Engineer: The target is a bacterial MarR family protein: MTRWSFLTTHARVLLIIAGEPDIRLRDIATALGITERRAHAVVADLVDNDYVNRQRVGRRNRYEIQSQRQINDDVIALNIGDLLDLLVRTSAKSGNIDGD

The starting minibinder is: SLERELEDLLVEFIRNVAKMSRDELRRYLERIENLTRALEEASAGSGGFTPEDFKRIYKRAKEKAGPISDEAEKLSNAAAALFVYFYEPESQ

Predicted starting complex, target first:
């Protein structure tokens, strides 16, 4: 596990999709060590909540992060794009930054 | 207390986050994670430490931090969201 092991599977899938928008479900499953059925369920949840759009392009899905989708409550206001920006700059190196 | 330690760390984080290097940001997030995990463990016998508990502490920390730049607020809100909405306790 990396130092960022607290992240939910949903957050990890968002990060993968942000980096590779045409990734296959089986490659998501392999990268996270989960089943394809689990990966499908997580991706479906993200699509159903409007965090991600999914379009069929030939035999593949292509994903689009809904960067302007708001995550708002009375204390925490941000959009998905802001969240992903933080995740990209910190999670890509969290497990490998220990050389400092 | 661990709650007081987390609140104090969050105040420091909020006040400085816009000026942090990537390495500093990662180290602060690790410290926040470690305290959150410690609170979960300490609270297991008394109803647990929940995302709402984290949000309550974060709200107090924002109030104590005072006025901050738009960038600092965006970054601190994004970090807090990791621990409120995208946090998986001990299961990973």
């Amino acid at each position: 596990m990396t130092r960022w092991s607290f992240l939910t599977t949903h957050a990890r899938v968002l990060l993968i999709i942000a980096g590779e928008p045409d990734i296959r479900l089986r490659d998501i499953a392999t990268a996270l060590g989960i089943t394809e059925r689990r990966a499908h369920a997580v991706v479906a949840d993200l699509v159903d909540n409007d965090y991600v759009n999914r379009q069929r392009v030939g035999r593949r899905n292509r994903y689009e992060i809904q960067s302007q989708r708001q995550i708002n409550d009375d204390v925490i206001a941000l959009n998905i794009g802001d969240l992903l920006d933080l995740l990209v700059r910190t999670s890509a190196k969290s497990g490998n930054i220990d050389g400092d | 207390s661990l709650e007081r330690e987390l609140e104090d760390l969050l105040v420091e984080f909020i006040r400085n986050v816009a000026k942090m290097s990537r390495d500093e940001l990662r180290r602060y997030l690790e410290r926040i994670e470690n305290l959150t995990r410690a609170l979960e463990e300490a609270s297991a016998g008394s109803g647990g430490f929940t995302p709402e508990d984290f949000k309550r502490i974060y709200k107090r920390a924002k109030e104590k931090a005072g006025p901050i730049s738009d960038e600092a607020e965006k970054l601190s809100n994004a970090a807090a969201a990791l621990f409120v909405y995208f946090y998986e306790p001990e299961s990973q």

Analyst: All structures and binding effects discussed here come from computer modelling, not from measurement.

Engineer: What does F83I/V84A do in the binder's fourth helix?

Analyst: It ranks lower than the starting design, which remains the parent. Binder F83 rests on target F6, whereas isoleucine meets target W4, and alanine hardly reaches the target's I76, which V84 packs against. The binder shifts, and its F86 loses a backbone hydrogen bond to target T8. Either smaller side chain could be responsible.

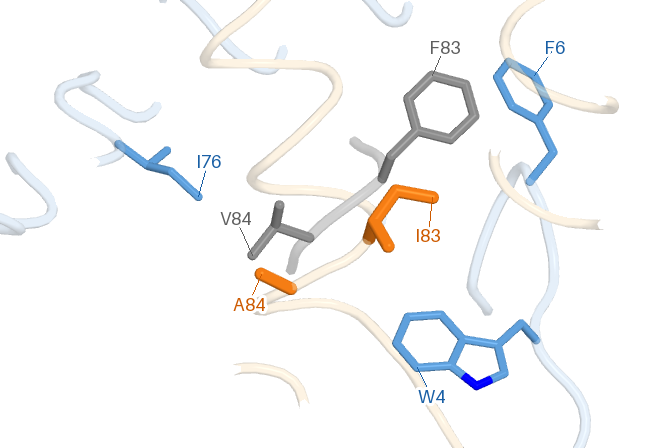
F83I/V84A near target W4, F6 and I76, with old side chains in gray, new ones in orange and target residues in blue. Only one of the repeated predictions is pictured each time, with dashes for its possible hydrogen bonds; a bond that most other predictions lack is treated as absent in the text.

Engineer: And L29A, in the second helix?

Analyst: Predicted binding is essentially unchanged, so the parent stays. Leucine contacts target W4 and T90, while alanine sits against F6 as the binder moves. The bond to target T8 disappears, but binder E33 gains one to the backbone of target F6, which may compensate.

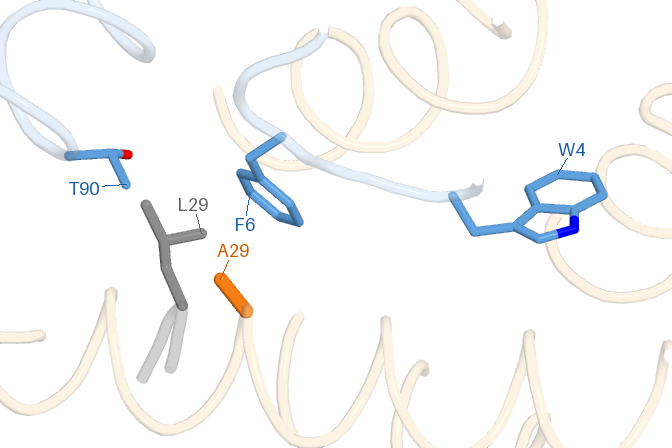
L29A with target W4, F6 and T90.

Engineer: How does F86Y fare, in the loop after the fourth helix?

Analyst: The calculation favors it, and it becomes the parent. Tyrosine keeps the backbone hydrogen bond to target T8 and the packing on A11 and L83, though it leaves I71. Binder Y85 moves from target I71 to I76, and binder R26 meets target R3. The added hydroxyl has no evident partner in this model, so the contacts don't clearly explain the gain.

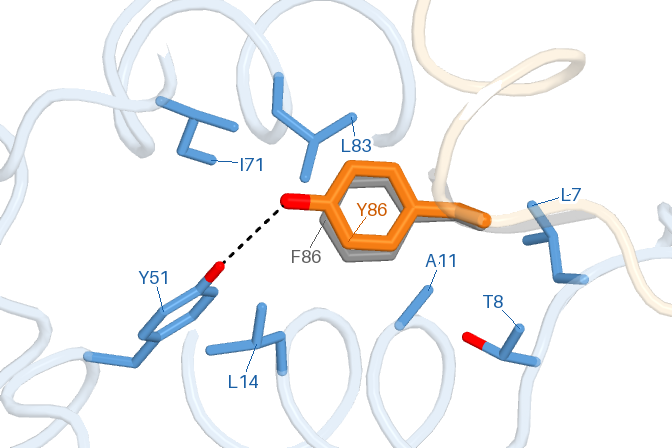
F86Y among target T8, A11, Y51, I71 and L83.

Engineer: What about its neighbor, with Y85L?

Analyst: That mutant scores far below the parent. Tyrosine hydrogen-bonds to target D73 and packs on I76, while leucine only packs on I71. With a carboxylate beside hydrophobic residues, this spot probably suits a ring tipped with a hydroxyl, so Y85 stays.

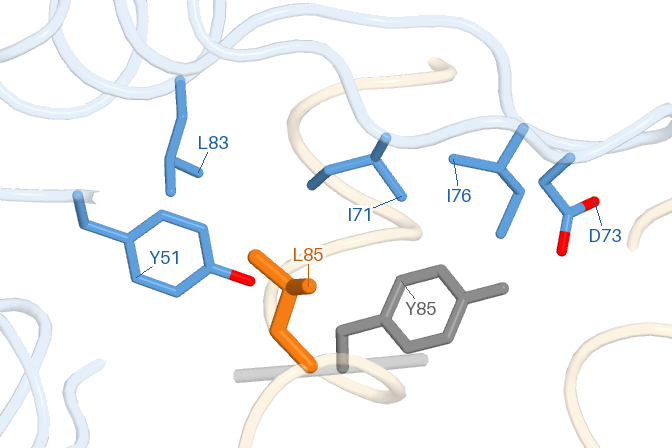
Y85L with target I71, D73 and I76.

Engineer: Suppose the binder takes A79F/E88D.

Analyst: The pair is strongly disfavored, and no reliable complex emerges. In the parent, A79 on the fourth helix just grazes target L86, and loop residue E88 bonds backbone to backbone with target F6 while touching T8. A bulky ring at 79 might not fit, but this mutant can't separate the two mutations.

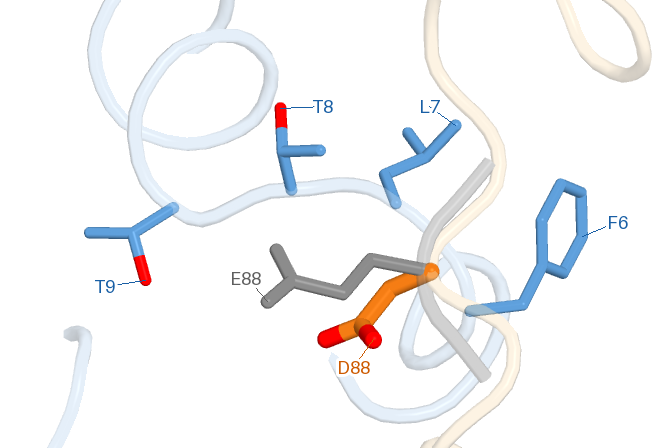
E88D beside target F6, L7, T8 and T9.

Engineer: Binder R26, on the second helix, lies near the target's positively charged R3. What happens with R26F?

Analyst: Predicted binding is reduced, and arginine stays. Phenylalanine removes the like-charge pairing and still touches target W4, but no longer packs on R3. Binder E30 also loses its salt bridge to that arginine, and binder Y85 its contact with target I76. These losses seem to outweigh any relief from repulsion.

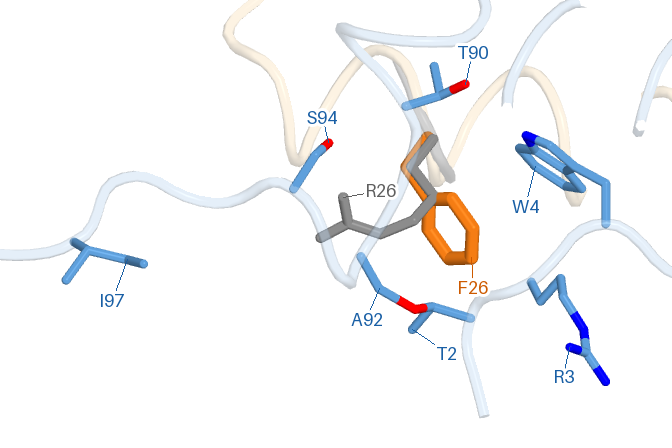
R26F near target R3, W4 and T90.

Engineer: How about L29I/E88D?

Analyst: It ranks higher, and both mutations carry forward. Binder residue 29 keeps target W4 and trades T90 for F6 and L86, a more hydrophobic setting for a branched side chain. D88 retains the backbone bond to target F6 and the contact with T8, and binder S91 now touches F6 too. Neither mutation can be credited alone, but aspartate is tolerated here, which casts suspicion on A79F in the earlier pair.

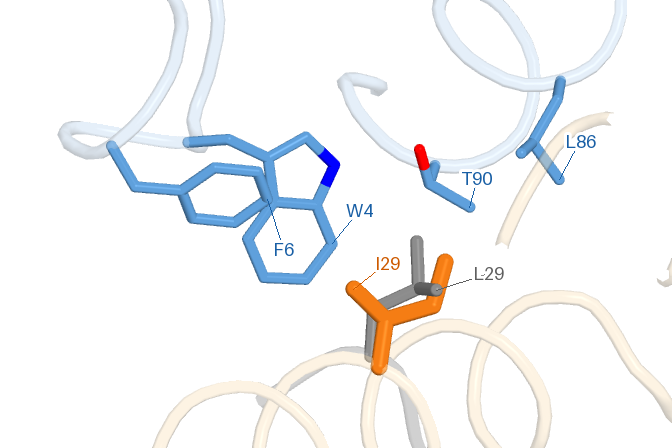
L29I with target W4, F6, L86 and T90.

Engineer: What comes of A80F/Y87W?

Analyst: It is predicted to be very harmful, leaving the binder without a dependable placement. In the parent, A80 on the fourth helix lies against target I76, and Y87 in the loop against target F6. Both replacements are larger, so crowding at either site is plausible.

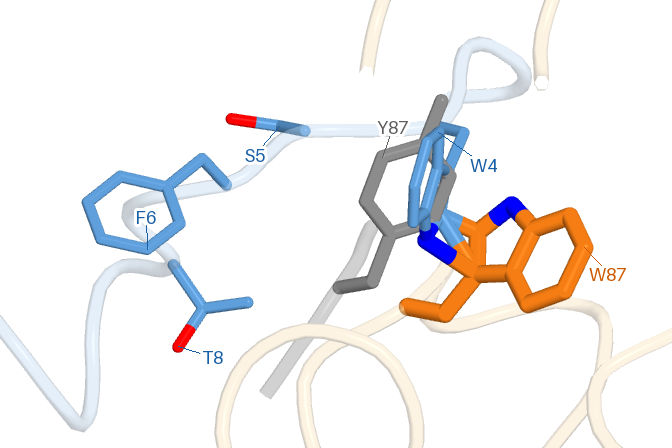
Y87W near target W4, S5, F6 and T8.

Engineer: And L25F/Y86L?

Analyst: This one ranks much lower. On the second helix, phenylalanine keeps target L86 and T90 but gives up R89. Leucine at binder position 86 preserves the backbone bond to target T8, yet loses the packing on I71 and a hydrogen bond that tyrosine makes to target Y51 in the current parent. That bond suggests a role for the hydroxyl, although L25F may share the blame.

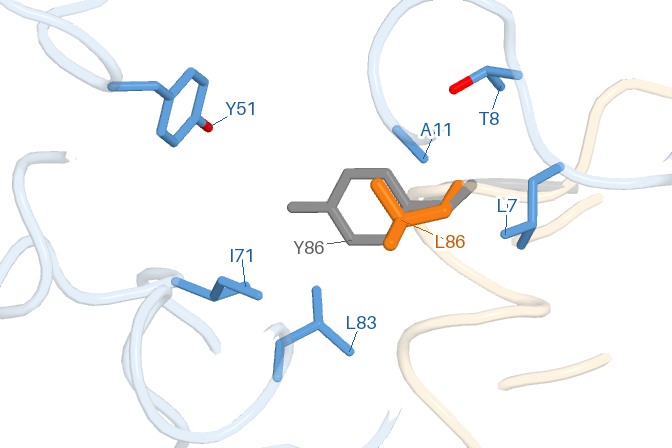
Y86L among target T8, A11, Y51, I71 and L83.

Engineer: Where does R26M/A80Q land?

Analyst: It falls far below the parent, with no trustworthy pose to inspect. Methionine replaces the arginine that packs on target R3 and W4, and glutamine puts a longer, polar group where alanine meets the target's hydrophobic I76. Since R26F still gave a pose, A80Q is the likelier culprit, but that is an inference.

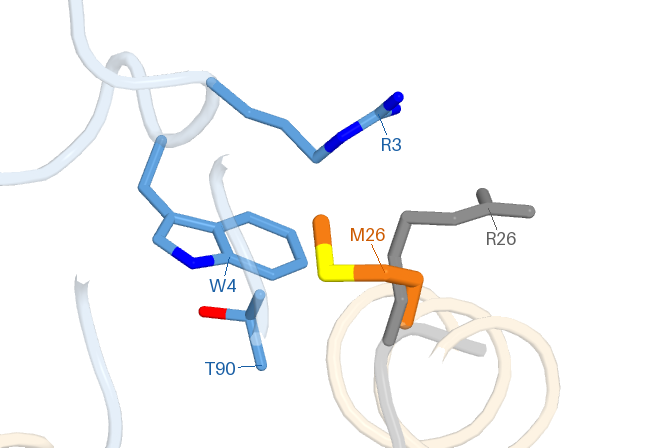
R26M laid onto the parent's pose, with target R3, W4 and T90.

Engineer: What is the effect of K62R/K74E?

Analyst: Predicted binding drops sharply. Binder K62, on the third helix, hydrogen-bonds to the backbone of target V75, whereas arginine finds no stable contact. K74, on the fourth, lies against target D82, and glutamate there sets two negative charges side by side. Both changes look costly, and the lysines stay.

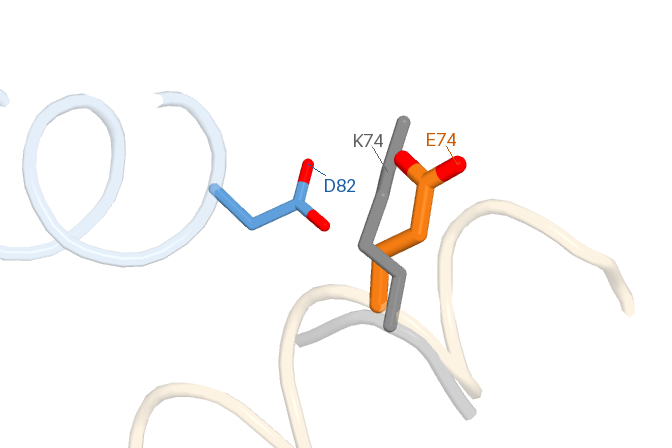
K74E beside target D82.

Engineer: How is K55N/L82W judged?

Analyst: The calculation strongly disfavors it and settles on no convincing complex. K55, on the binder's third helix, forms a salt bridge with target D73 and packs on V75 and I76, but asparagine is shorter and uncharged. Binder L82, on the fourth, nestles among target F6, L86 and L87, where tryptophan may be too large.

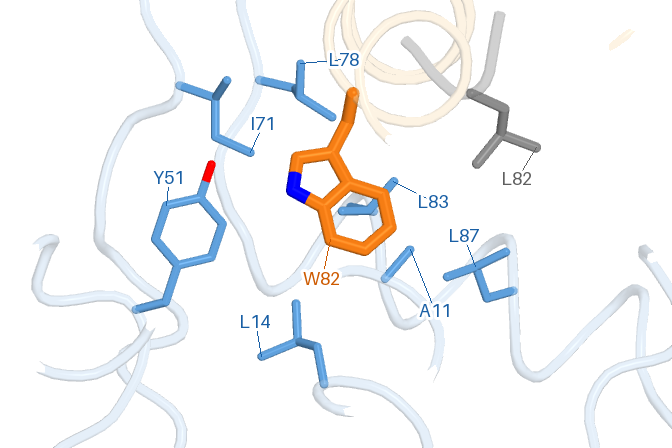
L82W laid onto the parent's pose, near target A11, L78, L83 and L87.

Engineer: And K62R combined with A80M?

Analyst: It scores far below the parent, and the binder's position is unresolved. The mutations replace the lysine that bonds to target V75 and enlarge the alanine facing target I76. K62R still allowed a pose when paired with K74E, which hints that there is too little room for methionine at 80.

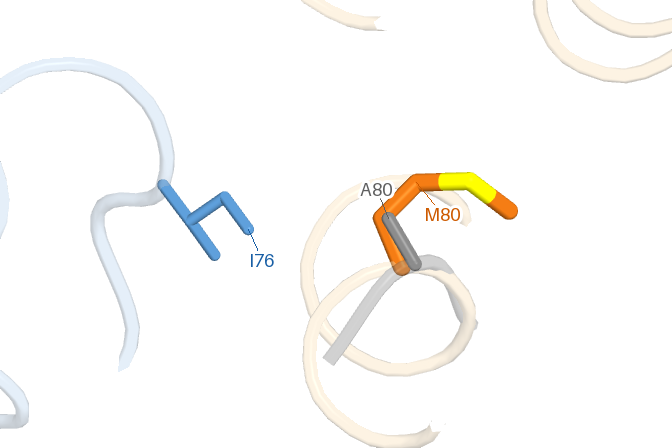
A80M next to target I76.

Engineer: What does I32M/V84I give?

Analyst: Predicted binding is improved, making this the new parent. Residue 32, on the second helix, has no lasting target contact in either form. I84 packs on target I76 as valine did, with an extra carbon to offer. Binder K55 gains a salt bridge to target D74, while K55 and A80 ease away from target I76 and binder A81 from target L78. Better filling at 84 is plausible, but an indirect effect of M32 can't be excluded.

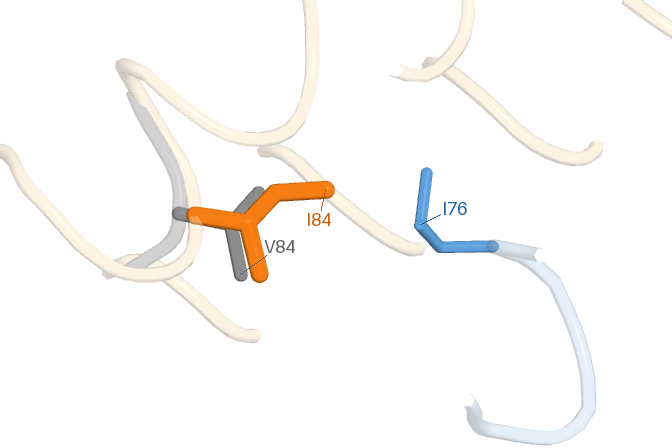
V84I against target I76.

Engineer: What about F83M/Y86F?

Analyst: The pair is predicted to be very harmful. Methionine fails to keep the contact binder F83 has with target F6. Phenylalanine at 86 still bonds to target T8 through its backbone and touches Y51, but cannot hydrogen-bond with that side chain, and it trades target A11 for H10 and I71. Binder R26 and I29 also leave target W4. This agrees with the earlier preference for tyrosine, though losing the ring at 83 may matter too.

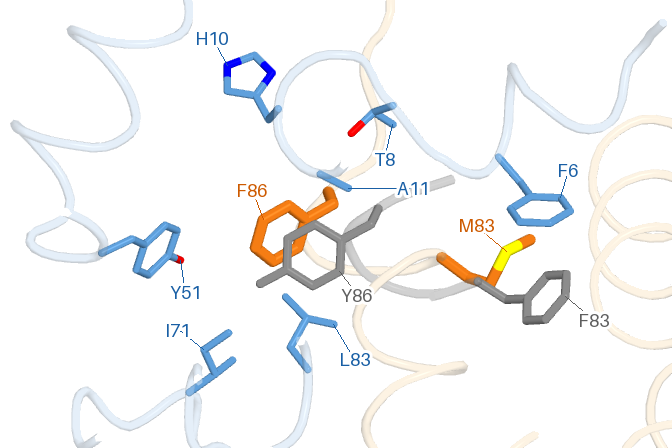
F83M/Y86F with target F6, T8, H10, A11 and Y51.

Engineer: How does K74R/A80L compare?

Analyst: It ranks far lower, with no credible docking arrangement. Arginine keeps the positive charge that faces target D82, so it looks the milder change. Binder A80 only brushes target I76 in this parent, yet every mutant enlarging it has lost its pose. That suggests a tight space, although each had another mutation as well.

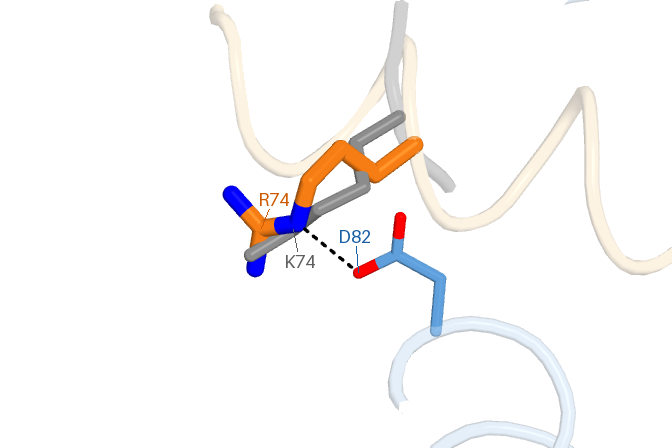
K74R beside target D82.

Engineer: And F83H?

Analyst: Predicted binding is greatly reduced, and the model cannot place the binder with confidence. Phenylalanine packs on target F6, while histidine is aromatic but smaller and more polar. Together with the isoleucine and methionine mutants, this suggests that the site prefers a hydrophobic ring.

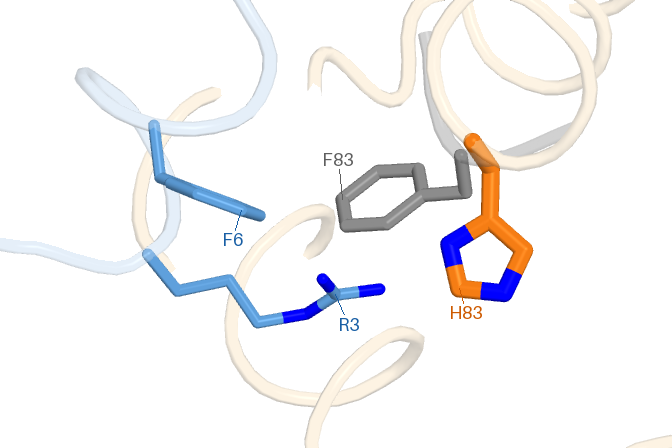
F83H near target R3 and F6.

Engineer: Which design comes out best overall?

Analyst: The one carrying L29I/I32M/V84I/F86Y/E88D, which ranks far above the start and has a confidently predicted interface. Its sequence is: SLERELEDLLVEFIRNVAKMSRDELRRYIERMENLTRALEEASAGSGGFTPEDFKRIYKRAKEKAGPISDEAEKLSNAAAALFIYYYDPESQ

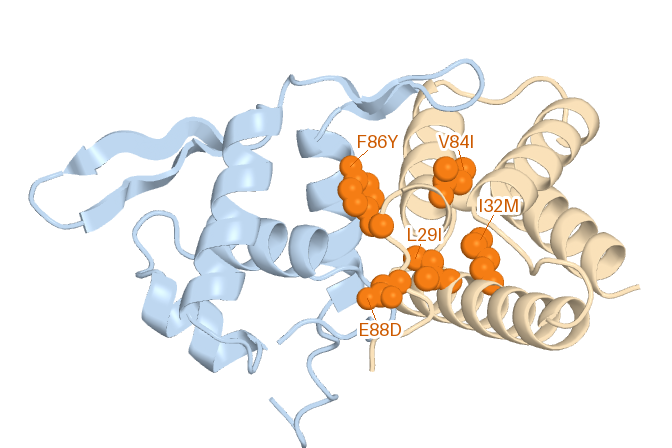
The final complex, with the target in pale blue, the binder in pale orange and side chains that differ from the start as orange spheres.

Engineer: So what does this target want from a binder?

Analyst: The predictions favor hydrophobic cover for target W4, F6 and L86, supplied by binder I29, L82 and F83, with L25 and Y87 alongside. Position 29 tolerates alanine, whereas 83 does best as phenylalanine. The binder's loop pairs its backbone with target T8 and F6 through residues 86 and 88. Tyrosine is preferred at 85 and 86, where it can hydrogen-bond to target D73 and Y51.

Around target V75 and I76, the best design places Y58 and I84, with K62 bonding to the target backbone. Binder K55 and K74 face the target's acidic D73, D74 and D82, and binder R26 is worth keeping despite the nearby target R3.

The calculations argue against a polar ring at 83 and leucine at 85. On the less certain evidence of paired mutations, they also favor avoiding a negative charge at 74, a bulkier residue at 82, and large side chains in place of the alanines at 79 and 80.